# Side-chain substitutions in a minibinder against a Kutzneria short-chain dehydrogenase/reductase

The starting design is a 63-residue minibinder directed at a short-chain dehydrogenase/reductase (SDR) from Kutzneria sp.

Target sequence: MITMSARTALITGGTSGFGKATAELLHSRGYRVAVTGQRPEGVARARAELPEDVLVLPADARSLAETDKVVSEVGARFGSLTTLFLNAGVSRPMTLATADEAAYDEVFSVNTKGQFFTLAKALPLLTEGASVIVTVGIGATRSLTGNSVTAGSHGAFLGMIPTLALELAPRRIRINAISPGFTDTPMCQRTRTAPAGRTSDRRVDGLPTAGWADNRTPG

Starting binder: MRYLIIEIDDFPKDPDEVFEAFAELLRKLTPESFAEFVERVAELTEEEQEELRRRIERRRRRR

All structures and binding outcomes described here come from computation, not experiment.

The binder's strand, Leu4 to Glu7, pairs with the target's strand at Ala177 and Ser179. Its second helix lays Phe34, Ala35 and Val38 against a surface formed by target Phe18, Thr22, Leu25 and Phe85. The end of that helix and the following loop offer backbone hydrogen bonds to target Arg174.

## Ile8→Thr/Leu44→Glu

Binder Ile8, just beyond the strand, rests on target Pro180 and Gly181, while Leu44 bonds through its backbone to target Arg174. The design is expected to be a far weaker binder and is set aside. It has no reliable pose, so one can only suggest that losing two hydrophobic side chains is costly.

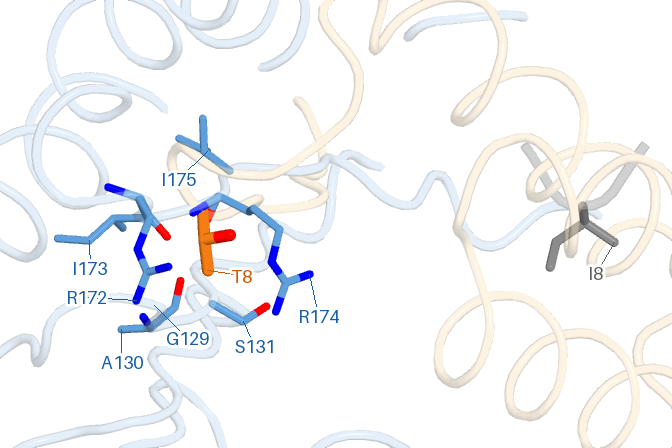
Ile8→Thr, overlaid on the earlier pose near target Ser131, Arg172 and Arg174, with the old side chain gray, the new one orange and target residues blue. Here and below, any dashes link polar atoms that lie close in one sampled model; the text goes by what most predictions agree on, which may be fewer bonds.

## Glu43→Arg/Leu44→His

Leu44 changes again, now with Glu43, which forms a salt bridge with target Arg7 and a hydrogen bond with target Tyr31. The pair is predicted to be harmful. No dependable placement emerges; repulsion from the target's arginines is plausible, but the histidine could equally be responsible.

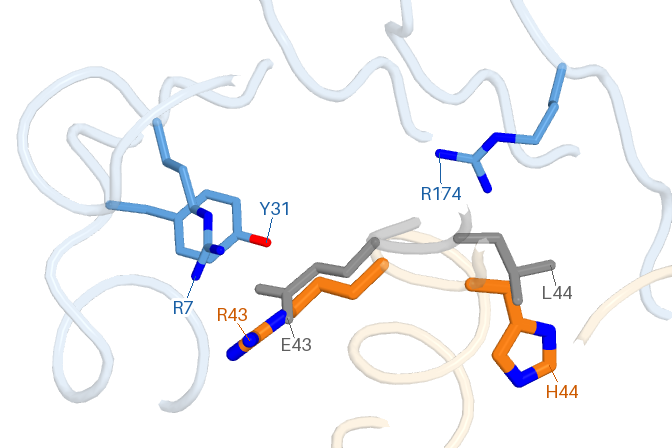
Glu43→Arg/Leu44→His with target Arg7, Tyr31 and Arg174.

## Glu43→Ile

Here Glu43, the partner of target Arg7 and Tyr31, is replaced alone. The substitution is predicted to be harmless but brings no advantage, and the starting design remains the running best. Isoleucine only grazes those residues, so the salt bridge appears dispensable, although a new bond from binder Asp9 to the target's Phe182 backbone may compensate.

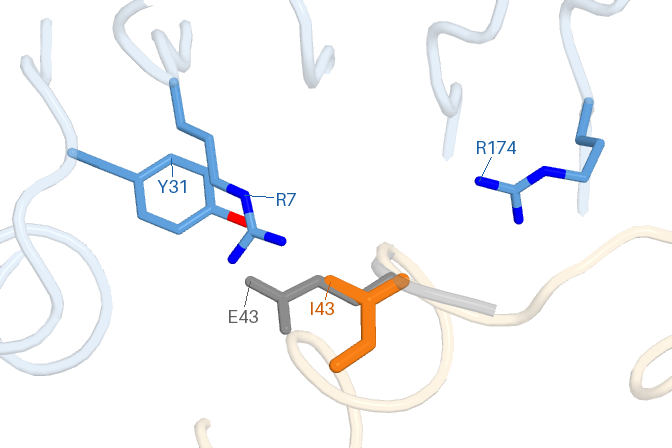
Glu43→Ile with target Arg7, Tyr31 and Arg174.

## Glu39→Phe

Glu39, on the second helix, lies against target Leu25 and Leu26 and pairs with target Arg29. In silico the design performs about as well as the running best, and it is not kept. The binder shifts, and the ring meets target Leu26, Arg29 and Tyr31. Binder Glu36 takes over the salt bridge to Arg29, which may explain the tolerance.

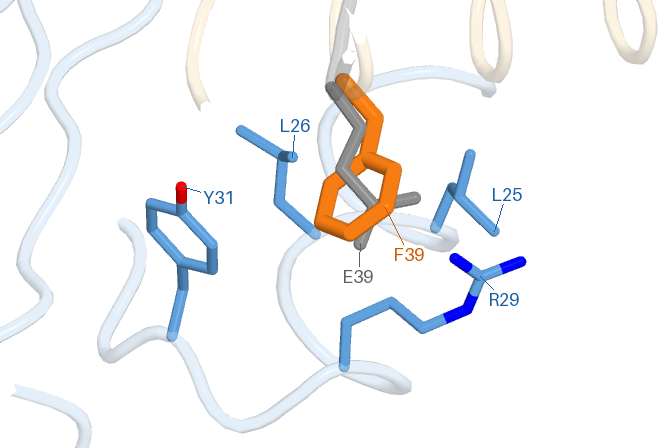
Glu39→Phe with target Leu25, Leu26, Arg29 and Tyr31.

## Pro31→Val/Val38→Met/Ala42→Glu

Along the same helix, Pro31 touches target Phe18, Val38 sits on target Thr22 and Phe85, and the Ala42 backbone bonds to target Arg174. This design is a much poorer predicted binder. The model cannot place it with confidence. Longer side chains may crowd a closely fitted helix face, but no single substitution can be blamed.

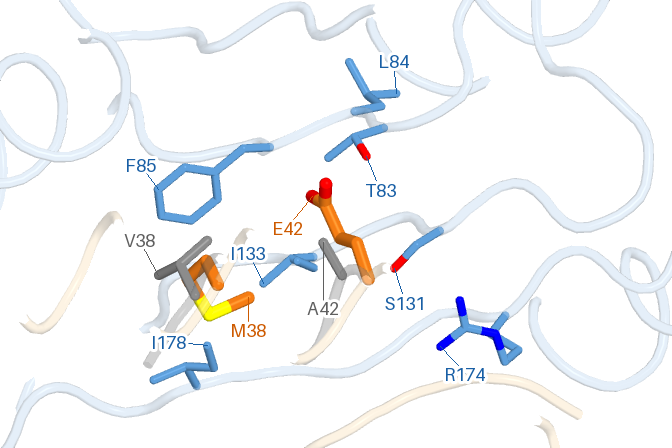
Val38→Met/Ala42→Glu, overlaid on the earlier pose near target Phe85, Ile133 and Arg174.

## Glu7→Asp

Glu7 ends the binder's strand and leans on target Thr141. Shortening it is predicted to be helpful, and the design becomes the running best. Aspartate keeps the contact and adds a hydrogen bond to Thr141, while neighbouring Ile8 moves from target Gly181 to Ile178. The shorter side chain probably holds its carboxylate at a better distance from the threonine.

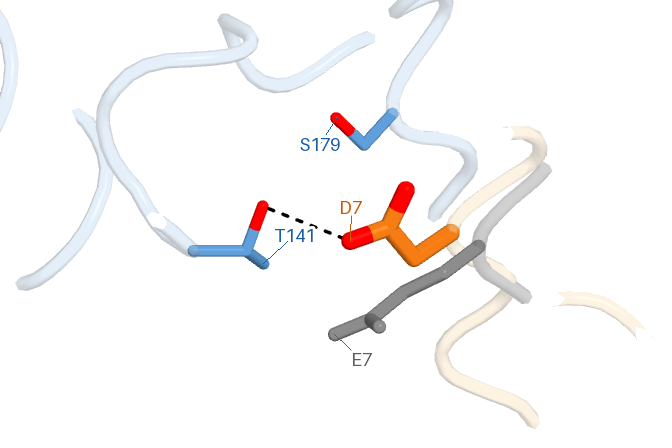
Glu7→Asp with target Thr141 and Ser179.

## Ile8→Leu/Glu39→Arg/Val41→Leu

Binder Ile8 now contacts target Ile178 and Pro180 and shares a backbone bond with Ser179. Glu39 pairs with target Arg29, and Val41 touches target Ile133. The design outperforms the running best in silico, so all three substitutions are carried forward.

In the shifted pose, Leu8 keeps the backbone bond and lies against Ser179 and Pro180. Leu41 stays on Ile133 and bonds through its backbone to target Arg174. Arg39 retains the packing on target Leu25 and Leu26 but brings a like charge close to Arg29. A better fit of the leucines may outweigh that repulsion, though the effects cannot be separated.

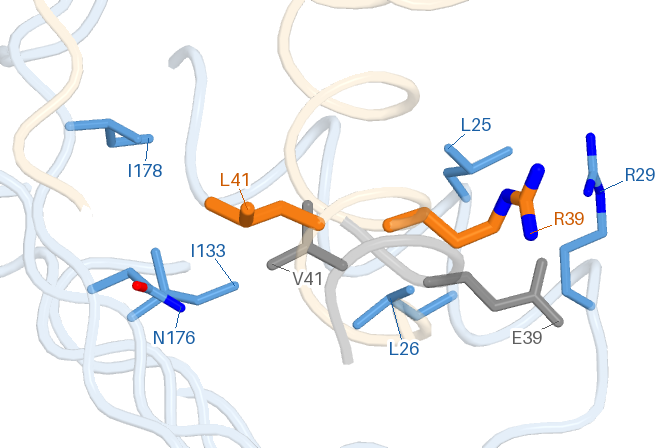
Glu39→Arg/Val41→Leu with target Leu25, Leu26, Arg29 and Ile133.

## Leu44→Gln

The only steady target contact of Leu44 is its backbone bond to Arg174. With glutamine, the design is expected to be a weaker binder and is dropped. The bond survives, so the contacts do not explain the loss. Leucine may help shape the binder's loop, an idea consistent with the earlier glutamate and histidine designs.

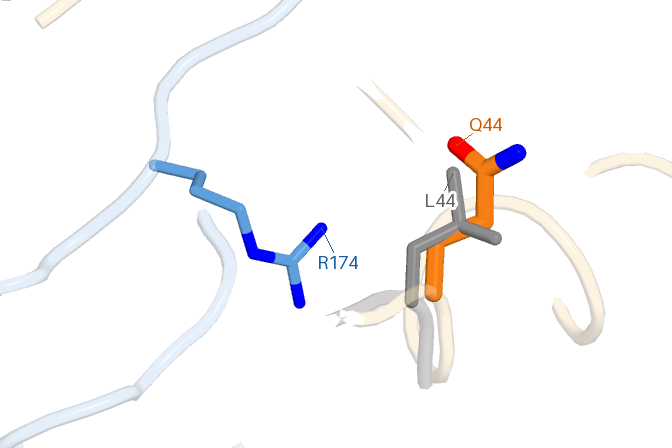
Leu44→Gln with target Arg174.

## Asp9→Glu/Asp16→Gly/Ala21→Ile/Ile56→Leu

Binder Asp9 only brushes target Pro180 and Gly181, and the other three binder residues make no lasting contact with the target. The result is a better predicted binder and the new running best. Glu9 lies against target Gly181 and Phe182 and hydrogen-bonds to the Phe182 backbone. Its longer reach is an attractive explanation, but the other substitutions, still off the interface, could act through the fold.

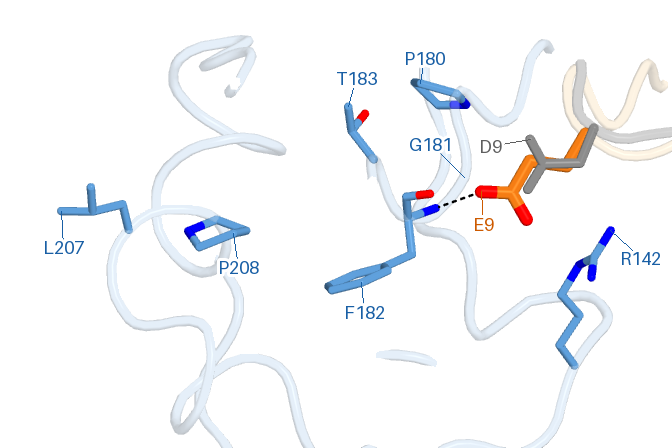
Asp9→Glu with target Arg142, Pro180, Gly181 and Phe182.

## Leu44→Trp/Glu46→Ala/Gln49→Lys

Leu44 supplies its backbone bond to target Arg174. In the third helix, Glu46 touches target Arg172, and Gln49 hydrogen-bonds to target Arg174 and Asn176. The design underperforms badly in silico. The binder moves, and although Trp44 keeps the backbone bond, Ala46 loses contact and Lys49 scarcely reaches the target. Removing an acid and adding a base probably suits this arginine-rich patch poorly, and the loss of leucine may contribute.

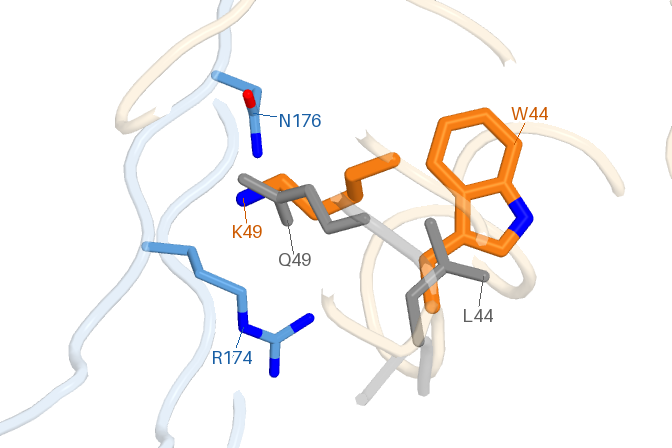
Leu44→Trp/Gln49→Lys with target Arg174 and Asn176.

## Glu20→Arg/Arg55→Ala

Neither Glu20, in the binder's first helix, nor Arg55, in its third, touches the target steadily. Together the substitutions are predicted to be helpful, and both enter the running best. The pose shifts, yet both new residues remain off the interface, so any benefit is presumably indirect.

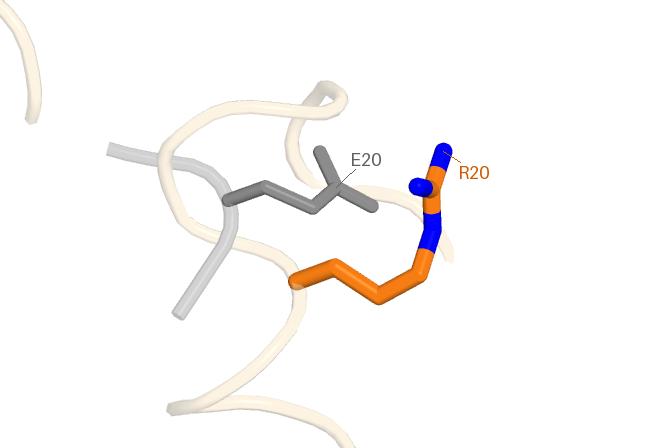
Glu20→Arg, with no target residue near enough to draw.

## Phe37→Tyr

Phe37, on the second helix, makes only glancing contact with target Ile178. Adding a hydroxyl is predicted to be very harmful. Tyrosine touches Ile178 just as lightly, but the salt bridge between binder Glu36 and target Arg29 disappears. The hydroxyl may disturb how the helix packs, although the contacts hardly account for so large a loss.

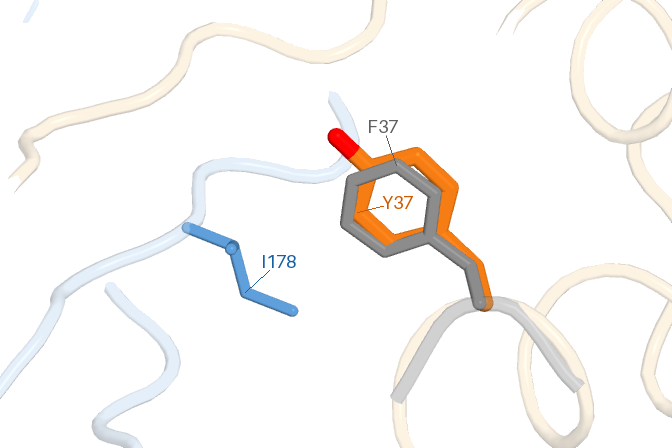
Phe37→Tyr with target Ile178.

## Glu9→Lys/Phe37→Tyr/Leu56→Lys/Arg60→Gly

In the running best, Glu9 forms a salt bridge with target Arg142 and contacts Gly181 and the Phe182 backbone. Binder Phe37 skims target Ile178, Arg60 skims target Thr209 and Ala210, and Leu56 has no steady partner. A far weaker binder is expected from this combination. The pose changes and Tyr37 settles on Ile178, while Lys9, Lys56 and Gly60 hold no contacts. Charge reversal beside Arg142 is probably unfavorable, but Tyr37 alone already causes a large predicted loss.

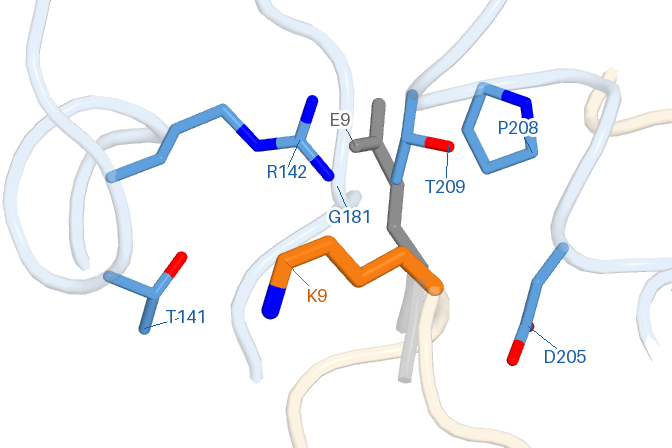
Glu9→Lys near target Thr141, Arg142 and Gly181, with the earlier binder overlaid on the new pose.

## Leu8→Ala/Phe34→Tyr/Glu36→Leu

Binder Leu8 covers target Ile178 to Pro180, and Phe34 sits among target Phe18, Phe85, Ile178 and Pro180. Glu36 touches target Leu25 and pairs with Arg29. The design is a poorer predicted binder and is not retained. In a shifted pose, Tyr34 keeps its neighbours and gains a hydrogen bond to target Thr135. However, Ala8 packs only against Pro180, Leu36 cannot form the salt bridge, and binder Glu46 leaves target Arg172 and Arg174. These losses may outweigh the new bond.

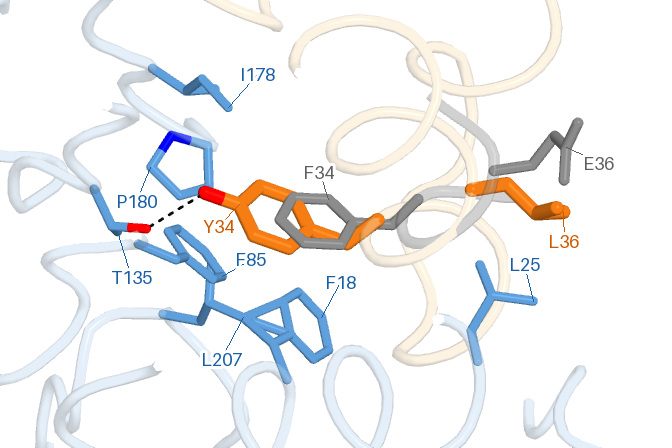
Phe34→Tyr/Glu36→Leu with target Phe18, Leu25, Phe85 and Thr135.

## Pro15→Asp/Phe19→Gly

Pro15 and Phe19 occupy a binder loop without stable target contacts. The design underperforms in silico, leaving the running best unchanged. Neither replacement engages the target, but binder Glu46 again loses its packing on target Arg172 and Arg174. Removing a rigid proline and a bulky ring may loosen the fold.

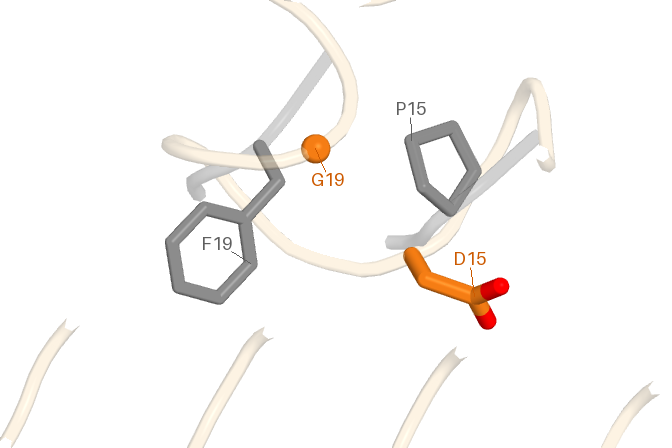
Pro15→Asp/Phe19→Gly, with the earlier binder overlaid on the new pose and no target residue near enough to draw.

## What the predictions favor

The best design overall is the one completed by Glu20→Arg/Arg55→Ala. It also carries Glu7→Asp, Ile8→Leu/Glu39→Arg/Val41→Leu and Asp9→Glu/Asp16→Gly/Ala21→Ile/Ile56→Leu. It is a far better predicted binder than the starting design, with a confidently modelled interface.

Final binder: MRYLIIDLEDFPKDPGEVFRIFAELLRKLTPESFAEFVRRLAELTEEEQEELRRALERRRRRR

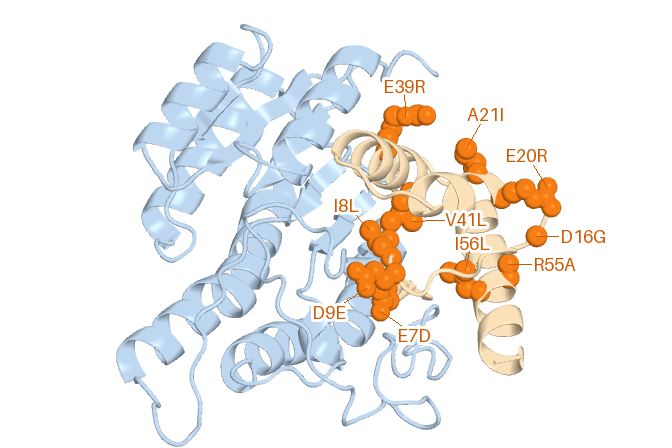
The final complex, with the target pale blue, the binder pale orange and side chains that differ from the start as orange spheres.

The predictions favor a binder strand paired with target Ala177 and Ser179, flanked by hydrophobic Tyr3, Ile5 and Leu8. Acids suit binder positions 7 and 9, where aspartate and glutamate both pair with target Arg142 in the final model. On the second helix, Phe34, Ala35, Val38 and Leu41 provide nonpolar cover for the surface spanning target Phe18, Thr22, Phe85 and Ile133, while Glu36 pairs with target Arg29. Around target Arg172, Arg174 and Asn176, the models favor backbone bonds from binder residues 41, 42 and 44, together with acidic Glu46 and neutral, polar Gln49. Binder positions 39 and 43 are more permissive.

The clearest substitutions to avoid are Phe37→Tyr and Leu44→Gln, each predicted to be harmful alone. Combined substitutions argue more tentatively against other replacements of Leu44, a small or polar residue at 8, a positive charge at 9, 43 or 49, longer side chains at 38 and 42, and removal of Pro15 and Phe19.